The site on this Micromonosporaceae flavin reductase poses a chemical problem: its helices display nonpolar side chains beside charged ones. Burying nonpolar surface is generally favorable, whereas taking water away from a charge is costly.

Target sequence: MTGLDDVLHVPVRPVWSCSGCGPQVDWPCGYARAELTANLDPISRSMYAAERMVEAIADLPDEATPGDLFTRFLAWTRRAAR

Starting antibody Fv: VH: QVQLQESGPGLVKPSETLSLTCTVSGFSVRYQLWHWVRQAPGKGLEWLGVILGEYLITYNTPFTSRLTISVDTSKNQFSLKLSSVTAADTAVYYCARGYMRAFDHWGQGTLVTVSS VL: EIVLTQSPDFQSVTPKEKVTITCRASQSVGNYLHWYQQKPDQSPKLLIKHASTLESGIPSRFSGSGSGTDFTLTINSLEAEDAATYYCQQSFSYPITFGQGTKLEIK

Folding the sequences together gives this model.
Amino acid sequence: MTGLDDVLHVPVRPVWSCSGCGPQVDWPCGYARAELTANLDPISRSMYAAERMVEAIADLPDEATPGDLFTRFLAWTRRAAR
Amino acid sequence: QVQLQESGPGLVKPSETLSLTCTVSGFSVRYQLWHWVRQAPGKGLEWLGVILGEYLITYNTPFTSRLTISVDTSKNQFSLKLSSVTAADTAVYYCARGYMRAFDHWGQGTLVTVSS
Amino acid sequence: EIVLTQSPDFQSVTPKEKVTITCRASQSVGNYLHWYQQKPDQSPKLLIKHASTLESGIPSRFSGSGSGTDFTLTINSLEAEDAATYYCQQSFSYPITFGQGTKLEIK
Repeated sequence: MTGLDDVLHVPVRPVWSCSGCGPQVDWPCGYARAELTANLDPISRSMYAAERMVEAIADLPDEATPGDLFTRFLAWTRRAAR
Repeated sequence: QVQLQESGPGLVKPSETLSLTCTVSGFSVRYQLWHWVRQAPGKGLEWLGVILGEYLITYNTPFTSRLTISVDTSKNQFSLKLSSVTAADTAVYYCARGYMRAFDHWGQGTLVTVSS
Repeated sequence: EIVLTQSPDFQSVTPKEKVTITCRASQSVGNYLHWYQQKPDQSPKLLIKHASTLESGIPSRFSGSGSGTDFTLTINSLEAEDAATYYCQQSFSYPITFGQGTKLEIK
């Protein structure tokens, strides 16, 4: 169970597609990003995203570098934590 | 198996900088969420901050001006510096791993006393 | 920030009795509420994660319940080794916060 019980667009592990958009759409999708932005303050949003990035590093080691996963998972939150 | 061990001086003078290191075994320090938590003698637990490699650092608000958390990937360590200490900073300091939003691994803790 | 208030602060308990400790959050934390045991001169040990999930290696006499703002840690049949201080902790929002602790002693 994720930390945002109202979010209908959650990651499908281990492939990290979006549960609401279907298997062809990577999580976080636009709906997931909008819901996280609406429901979490900037620090909590970045921390939620960082926790997902750590999980994705373990699931997707052959597909992406940590820098690519930072761009996908964390950079869109509009701030790196200090 | 993940293992954490704090190290550093047990005594620090007022106004100086408290400096601690957590040595991590079993995982790369870059790819996990690493936290510092402290406990003043006879008191409860206080979260200080978290680091995810070079990607994210977050500090608890009262500490933002005095606290620096950093990572040394070559030694597989992460560190805490707390400047301008007073007696109120006397505490046992723990490093911990965040996993699935809980702290599943803790170091043994190290007492730091701030005294003349 | 989310304040966690535990009850009671202290409790002296007869062995084999059931013990209940509560944690109330100042706002909803969903199920992101965790329980730790800390014995004197030791590090905290995770007992229960996500309100009700027992951590591997923890005896089944420990259980957790609740969601949102009201949470309970239960020890069904207290053993002498359970004398310790217990903390709840939320990870729903930052900063991470802990309850003030509940100290259990054996009568």

Numbering runs sequentially along each chain. Antibody residues are marked heavy or light, and the parent is the best design so far. All structures and effects on binding here are computed by a predictive model, not measured.

## Mutant 1

Q: Heavy L56 rests against target S46 and M47. What does heavy L56G do?

A: The change is predicted to diminish binding. The mutant cannot be placed reliably on the target, but glycine presumably gives up packing and loosens the loop.

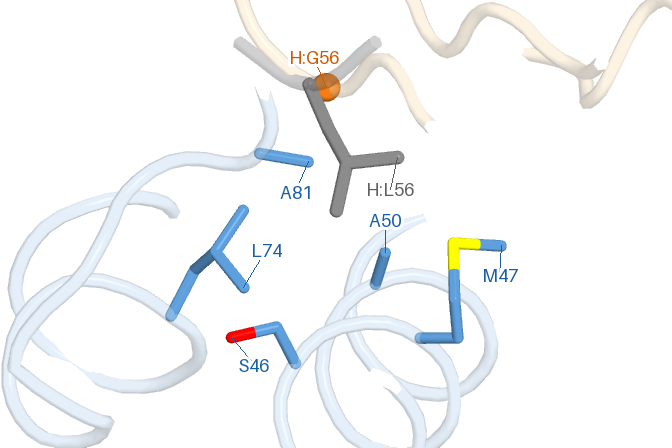
Heavy L56G, overlaid on the parent's pose near target S46 and M47, with the old side chain gray, the new residue orange and target residues blue. Only one of the repeated predictions is pictured each time, with dashes for its possible hydrogen bonds; the discussion ignores those that don't recur across predictions.

## Mutant 2

Q: Heavy Y55 touches target M53, P66 and F70, and heavy L56 touches target S46 and M47. How does heavy Y55V with heavy L56M fare?

A: This mutant is expected to be a weaker binder. Its pose is uncertain, and although losing the aromatic ring may matter, neither change is tested alone here.

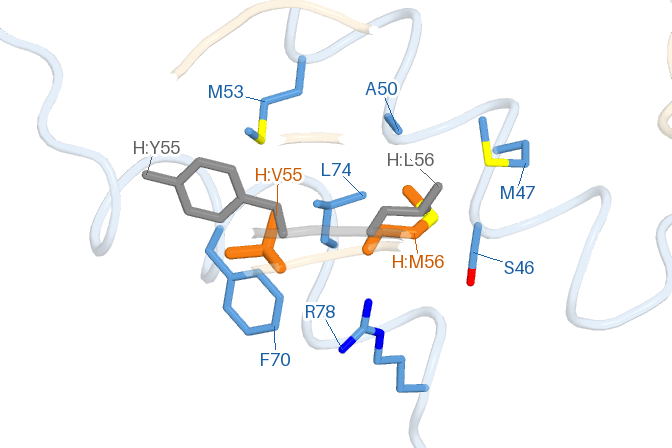
Heavy Y55V and L56M near target S46, M47, M53 and F70.

## Mutant 3

Q: Heavy L52 meets target A50 and V54, while heavy R101 forms a salt bridge with target E51 near the like-charged target R52. What follows from heavy L52Y plus heavy R101Y?

A: Weaker binding is predicted. No dependable pose emerges, so crowding by the rings and loss of the salt bridge are only possible explanations.

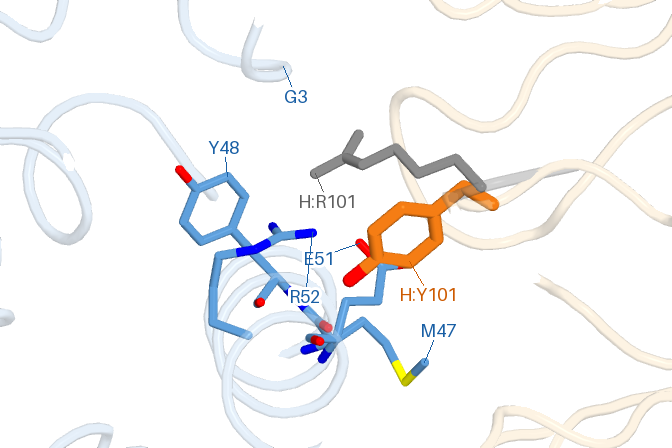
Heavy R101Y, overlaid on the parent's pose near target E51 and R52.

## Mutant 4

Q: Heavy L56 contacts target S46 and M47, and heavy T58 grazes target I43 and M47. What happens with heavy L56F and heavy T58L?

A: Predicted binding is about the same, so the parent stays. The phenylalanine keeps the old contacts and adds target A50, while the leucine packs against target I43 and M47. More contact does not guarantee improvement.

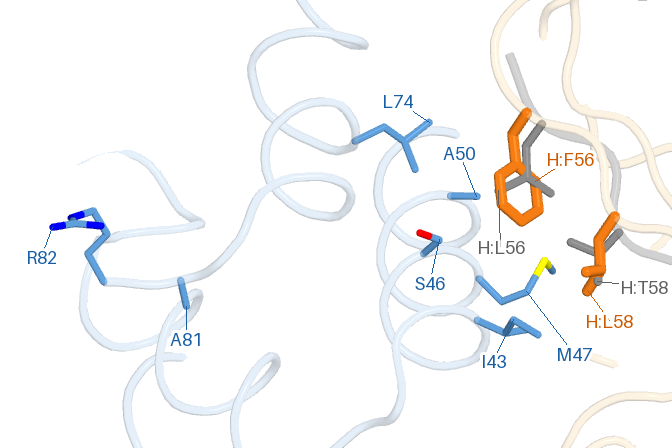
Heavy L56F and T58L beside target I43, S46, M47 and A50.

## Mutant 5

Q: Heavy L33, in CDR-H1, lies against target E51 and V54. What is the effect of heavy L33V?

A: A weaker binder is expected. Its contacts cannot be assigned with confidence, but the shorter valine may fail to reach the helix.

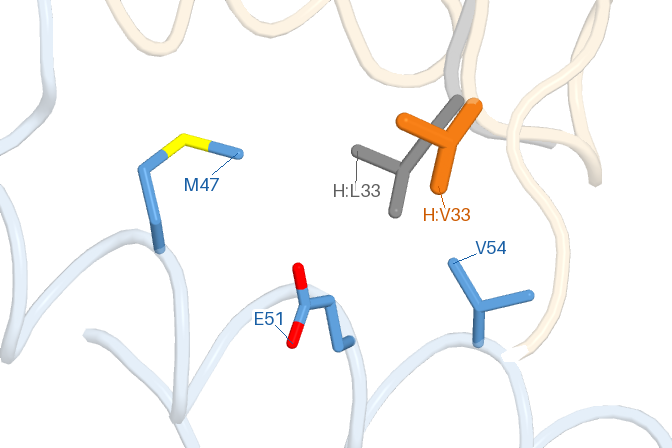
Heavy L33V, overlaid on the parent's pose near target M47, E51 and V54.

## Mutant 6

Q: Heavy R101 pairs with target E51, and light Y94 hydrogen-bonds to that glutamate while touching target M47. What about heavy R101H with light Y94E?

A: Together they are predicted to diminish binding, and the pose is unresolved. Removing a positive charge and adding a negative one near target E51 plausibly creates repulsion.

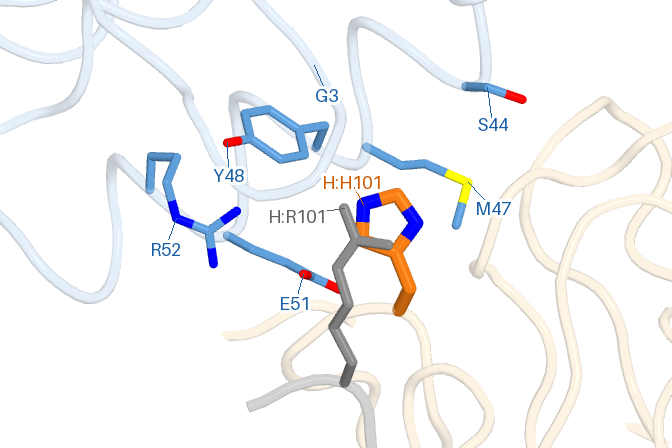
Heavy R101H near target Y48, E51 and R52.

## Mutant 7

Q: Heavy V50, in CDR-H2, sits against target M47. How does heavy V50T compare?

A: Binding is predicted to hold roughly steady, and the parent is retained. Threonine still touches target M47, probably because its shape resembles valine's. Light Y94 gains contact with target I43 and S44 but loses its hydrogen bond to target E51.

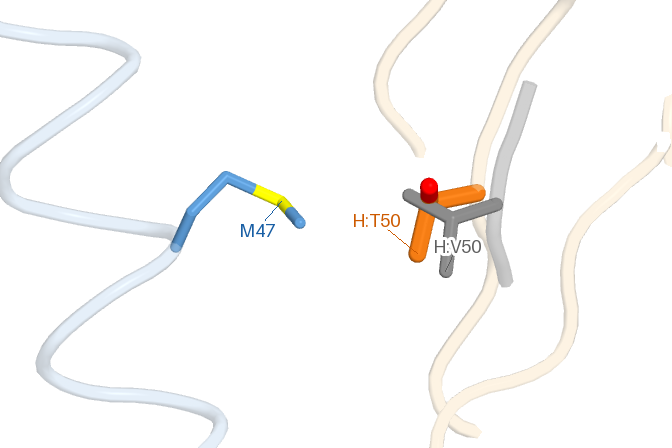
Heavy V50T beside target M47.

## Mutant 8

Q: Heavy T58, in CDR-H2, only brushes target I43 and M47. What does heavy T58L do alone?

A: It is predicted to boost binding, and this mutant becomes the parent. Leucine settles against both residues, whose nonpolar side chains likely suit it better than the small, polar threonine. This suggests that heavy L56F cancels the benefit in mutant 4.

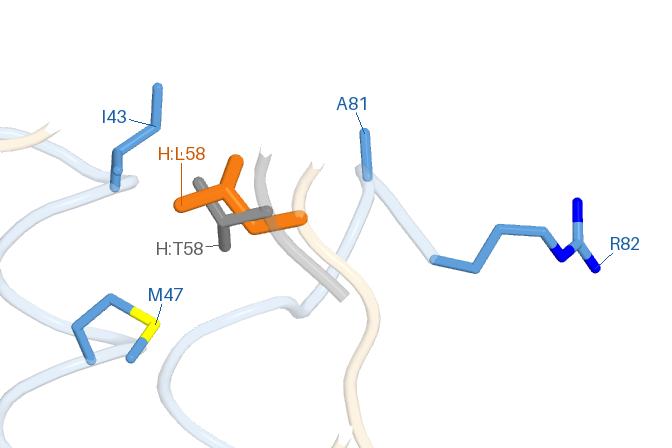
Heavy T58L beside target I43 and M47.

## Mutant 9

Q: In CDR-H3, heavy M100 has no consistent target contact, while heavy R101 packs against target E51 and forms a salt bridge with it. What comes of heavy M100Q with heavy R101G?

A: The mutant is expected to be a much stronger binder, and both changes carry forward. Both new residues make backbone hydrogen bonds with target E51, and the glutamine also hydrogen-bonds to target E55. Heavy L33 gains target M47 and A50, and heavy Y99 gains target V54, although heavy L56 loses its packing.

Removing the bulky arginine may let the loop settle closer while glutamine supplies a polar partner, but the credit cannot be divided.

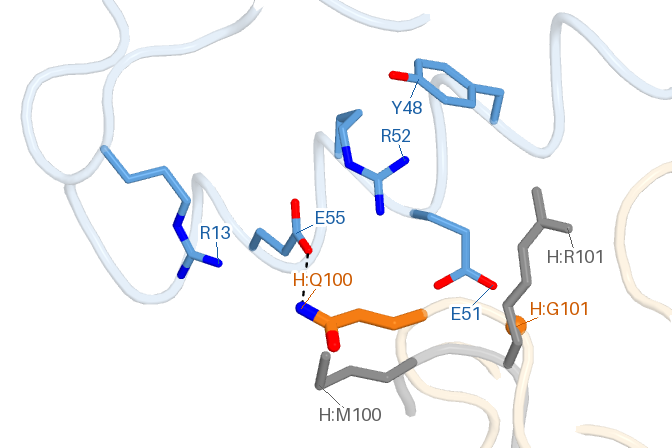
Heavy M100Q and R101G near target E51, R52 and E55.

## Mutant 10

Q: Heavy Y55 covers target M53, P66 and F70, and now has a backbone hydrogen bond with target R78. How does heavy Y55V fare?

A: Predicted binding falls sharply. Valine touches target F70 and L74 but loses tyrosine's other partners, and target M47 trades contact with heavy L33 for heavy L56. Valine seems too small to span this nonpolar patch.

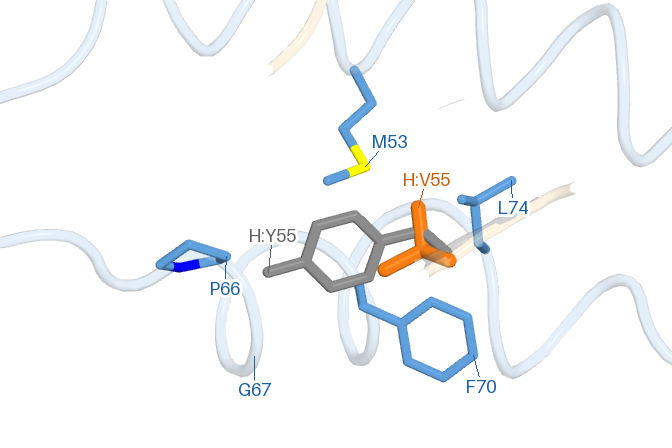
Heavy Y55V near target M53, P66, F70 and L74.

## Mutant 11

Q: Heavy L33 contacts target M47, A50, E51 and V54, while heavy Y55 contacts target M53, P66, F70 and R78. What do heavy L33F and heavy Y55I do together?

A: A far weaker binder is expected. Phenylalanine keeps leucine's partners, but isoleucine retains only target F70. Heavy V50 also leaves target M47, and heavy G101 loses its bond to target E51. Losing tyrosine probably hurts again, though the larger phenylalanine may also displace its neighbors.

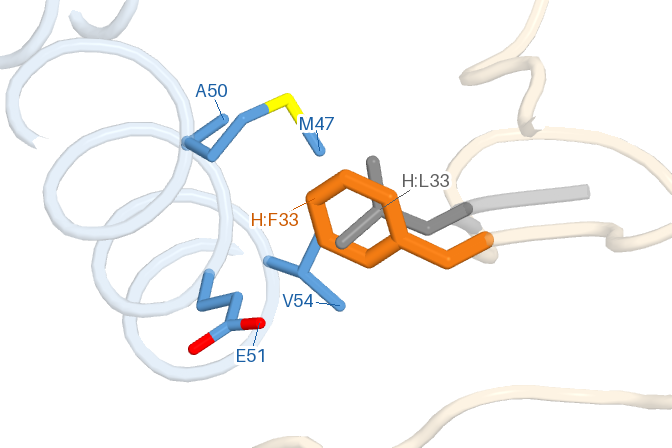
Heavy L33F beside target M47, A50, E51 and V54.

## Mutant 12

Q: Heavy Q100 hydrogen-bonds with target E51 and E55. What is the effect of heavy Q100E?

A: This change is predicted to diminish binding greatly. The glutamate forms a salt bridge with target R13 but lies against the negative target E55. Heavy G101 loses its bond to target E51, while light Y32 gains target Y48. Repulsion and lost hydrogen bonds likely outweigh the gains.

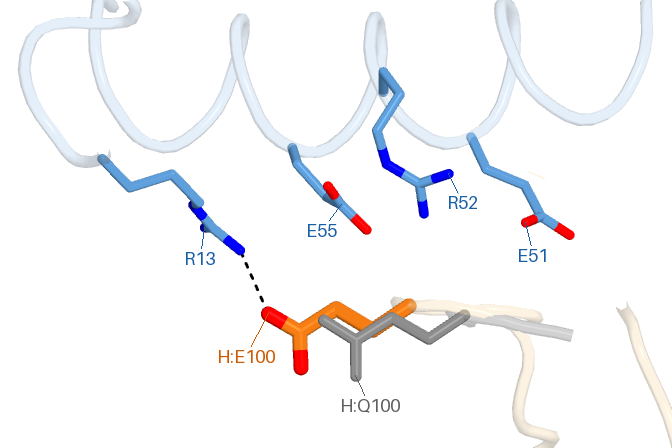
Heavy Q100E among target R13, E51 and E55.

## Mutant 13

Q: Heavy Y99 leans on target V54 and E55. What happens with heavy Y99H?

A: The mutant is expected to bind more weakly. Histidine merely skims target E51, suggesting that its smaller, more polar ring cannot cover the same surface.

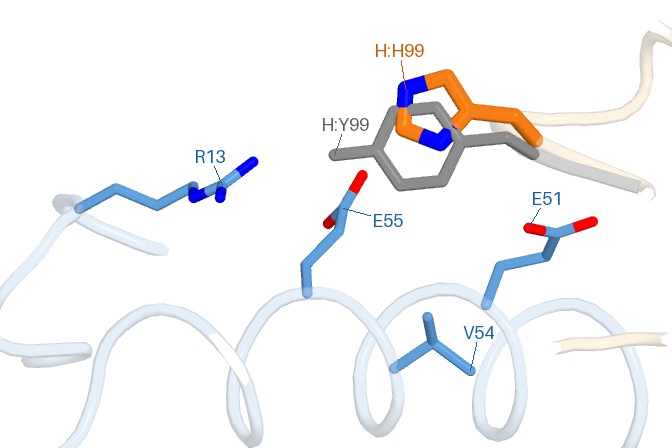
Heavy Y99H near target E51, V54 and E55.

## Mutant 14

Q: Light Y94, in CDR-L3, now touches target I43, S44 and M47, with a backbone hydrogen bond to the serine. How does light Y94M compare?

A: It is predicted to boost binding and is carried into the parent. Methionine makes the same contacts, so these do not explain the gain. Its flexible, nonpolar side chain may simply fit better.

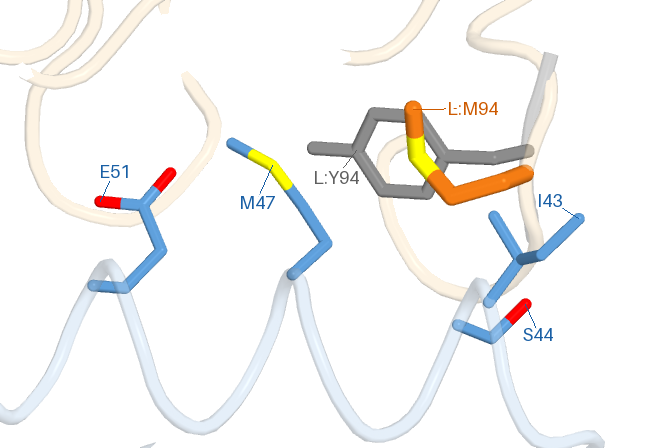
Light Y94M beside target I43, S44 and M47.

## Mutant 15

Q: Heavy Y55 rests on target M53, P66 and F70, and light Y32 on target L4. What follows from heavy Y55M with light Y32L?

A: The pair is expected to give a weaker binder. Methionine keeps target M53 and F70 and adds a backbone hydrogen bond with target R78, but misses target P66. The new leucine finds no lasting contact. Heavy L52 gains target M53, while heavy Q100 loses its backbone bond with target E51. Either missing ring could be responsible.

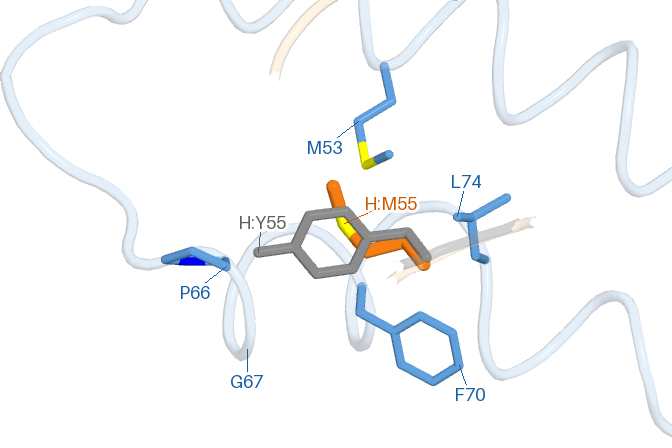
Heavy Y55M near target M53, P66 and F70.

## What the target wants

The best design is mutant 14, which combines heavy T58L, M100Q and R101G with light Y94M. Its interface is modelled confidently, and it is expected to be a much stronger binder than the start.

Its sequence: VH: QVQLQESGPGLVKPSETLSLTCTVSGFSVRYQLWHWVRQAPGKGLEWLGVILGEYLILYNTPFTSRLTISVDTSKNQFSLKLSSVTAADTAVYYCARGYQGAFDHWGQGTLVTVSS VL: EIVLTQSPDFQSVTPKEKVTITCRASQSVGNYLHWYQQKPDQSPKLLIKHASTLESGIPSRFSGSGSGTDFTLTINSLEAEDAATYYCQQSFSMPITFGQGTKLEIK

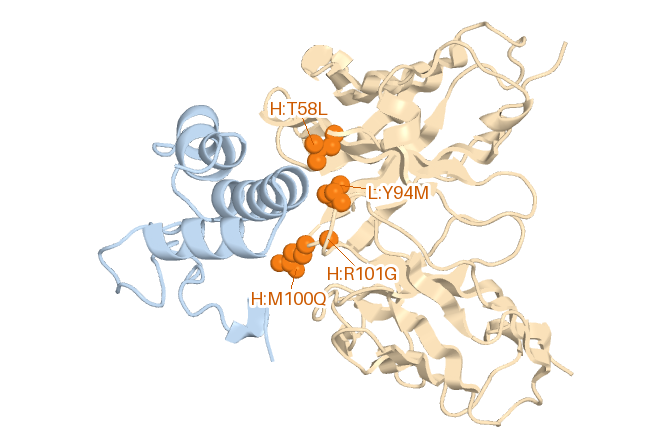
The final complex, with the target pale blue, the antibody pale orange and side chains that differ from the start as orange spheres.

The predictions favor nonpolar side chains along the target's helical face: heavy L58 and light M94 against target I43 and M47, and heavy L33 and L52 against target A50 and V54. They favor tyrosine at heavy 55, spanning target M53, P66 and F70, and at heavy 99, over target V54 and E55. Heavy 50 tolerates valine or threonine.

Near target E51 and E55, the predictions prefer neutral hydrogen bonding from heavy Q100 and G101, taken together, to the original pair with its salt bridge. They argue against a negative charge at heavy 100, smaller replacements at heavy 55 or 99 and, at least in the starting design, valine at heavy 33 or glycine at heavy 56.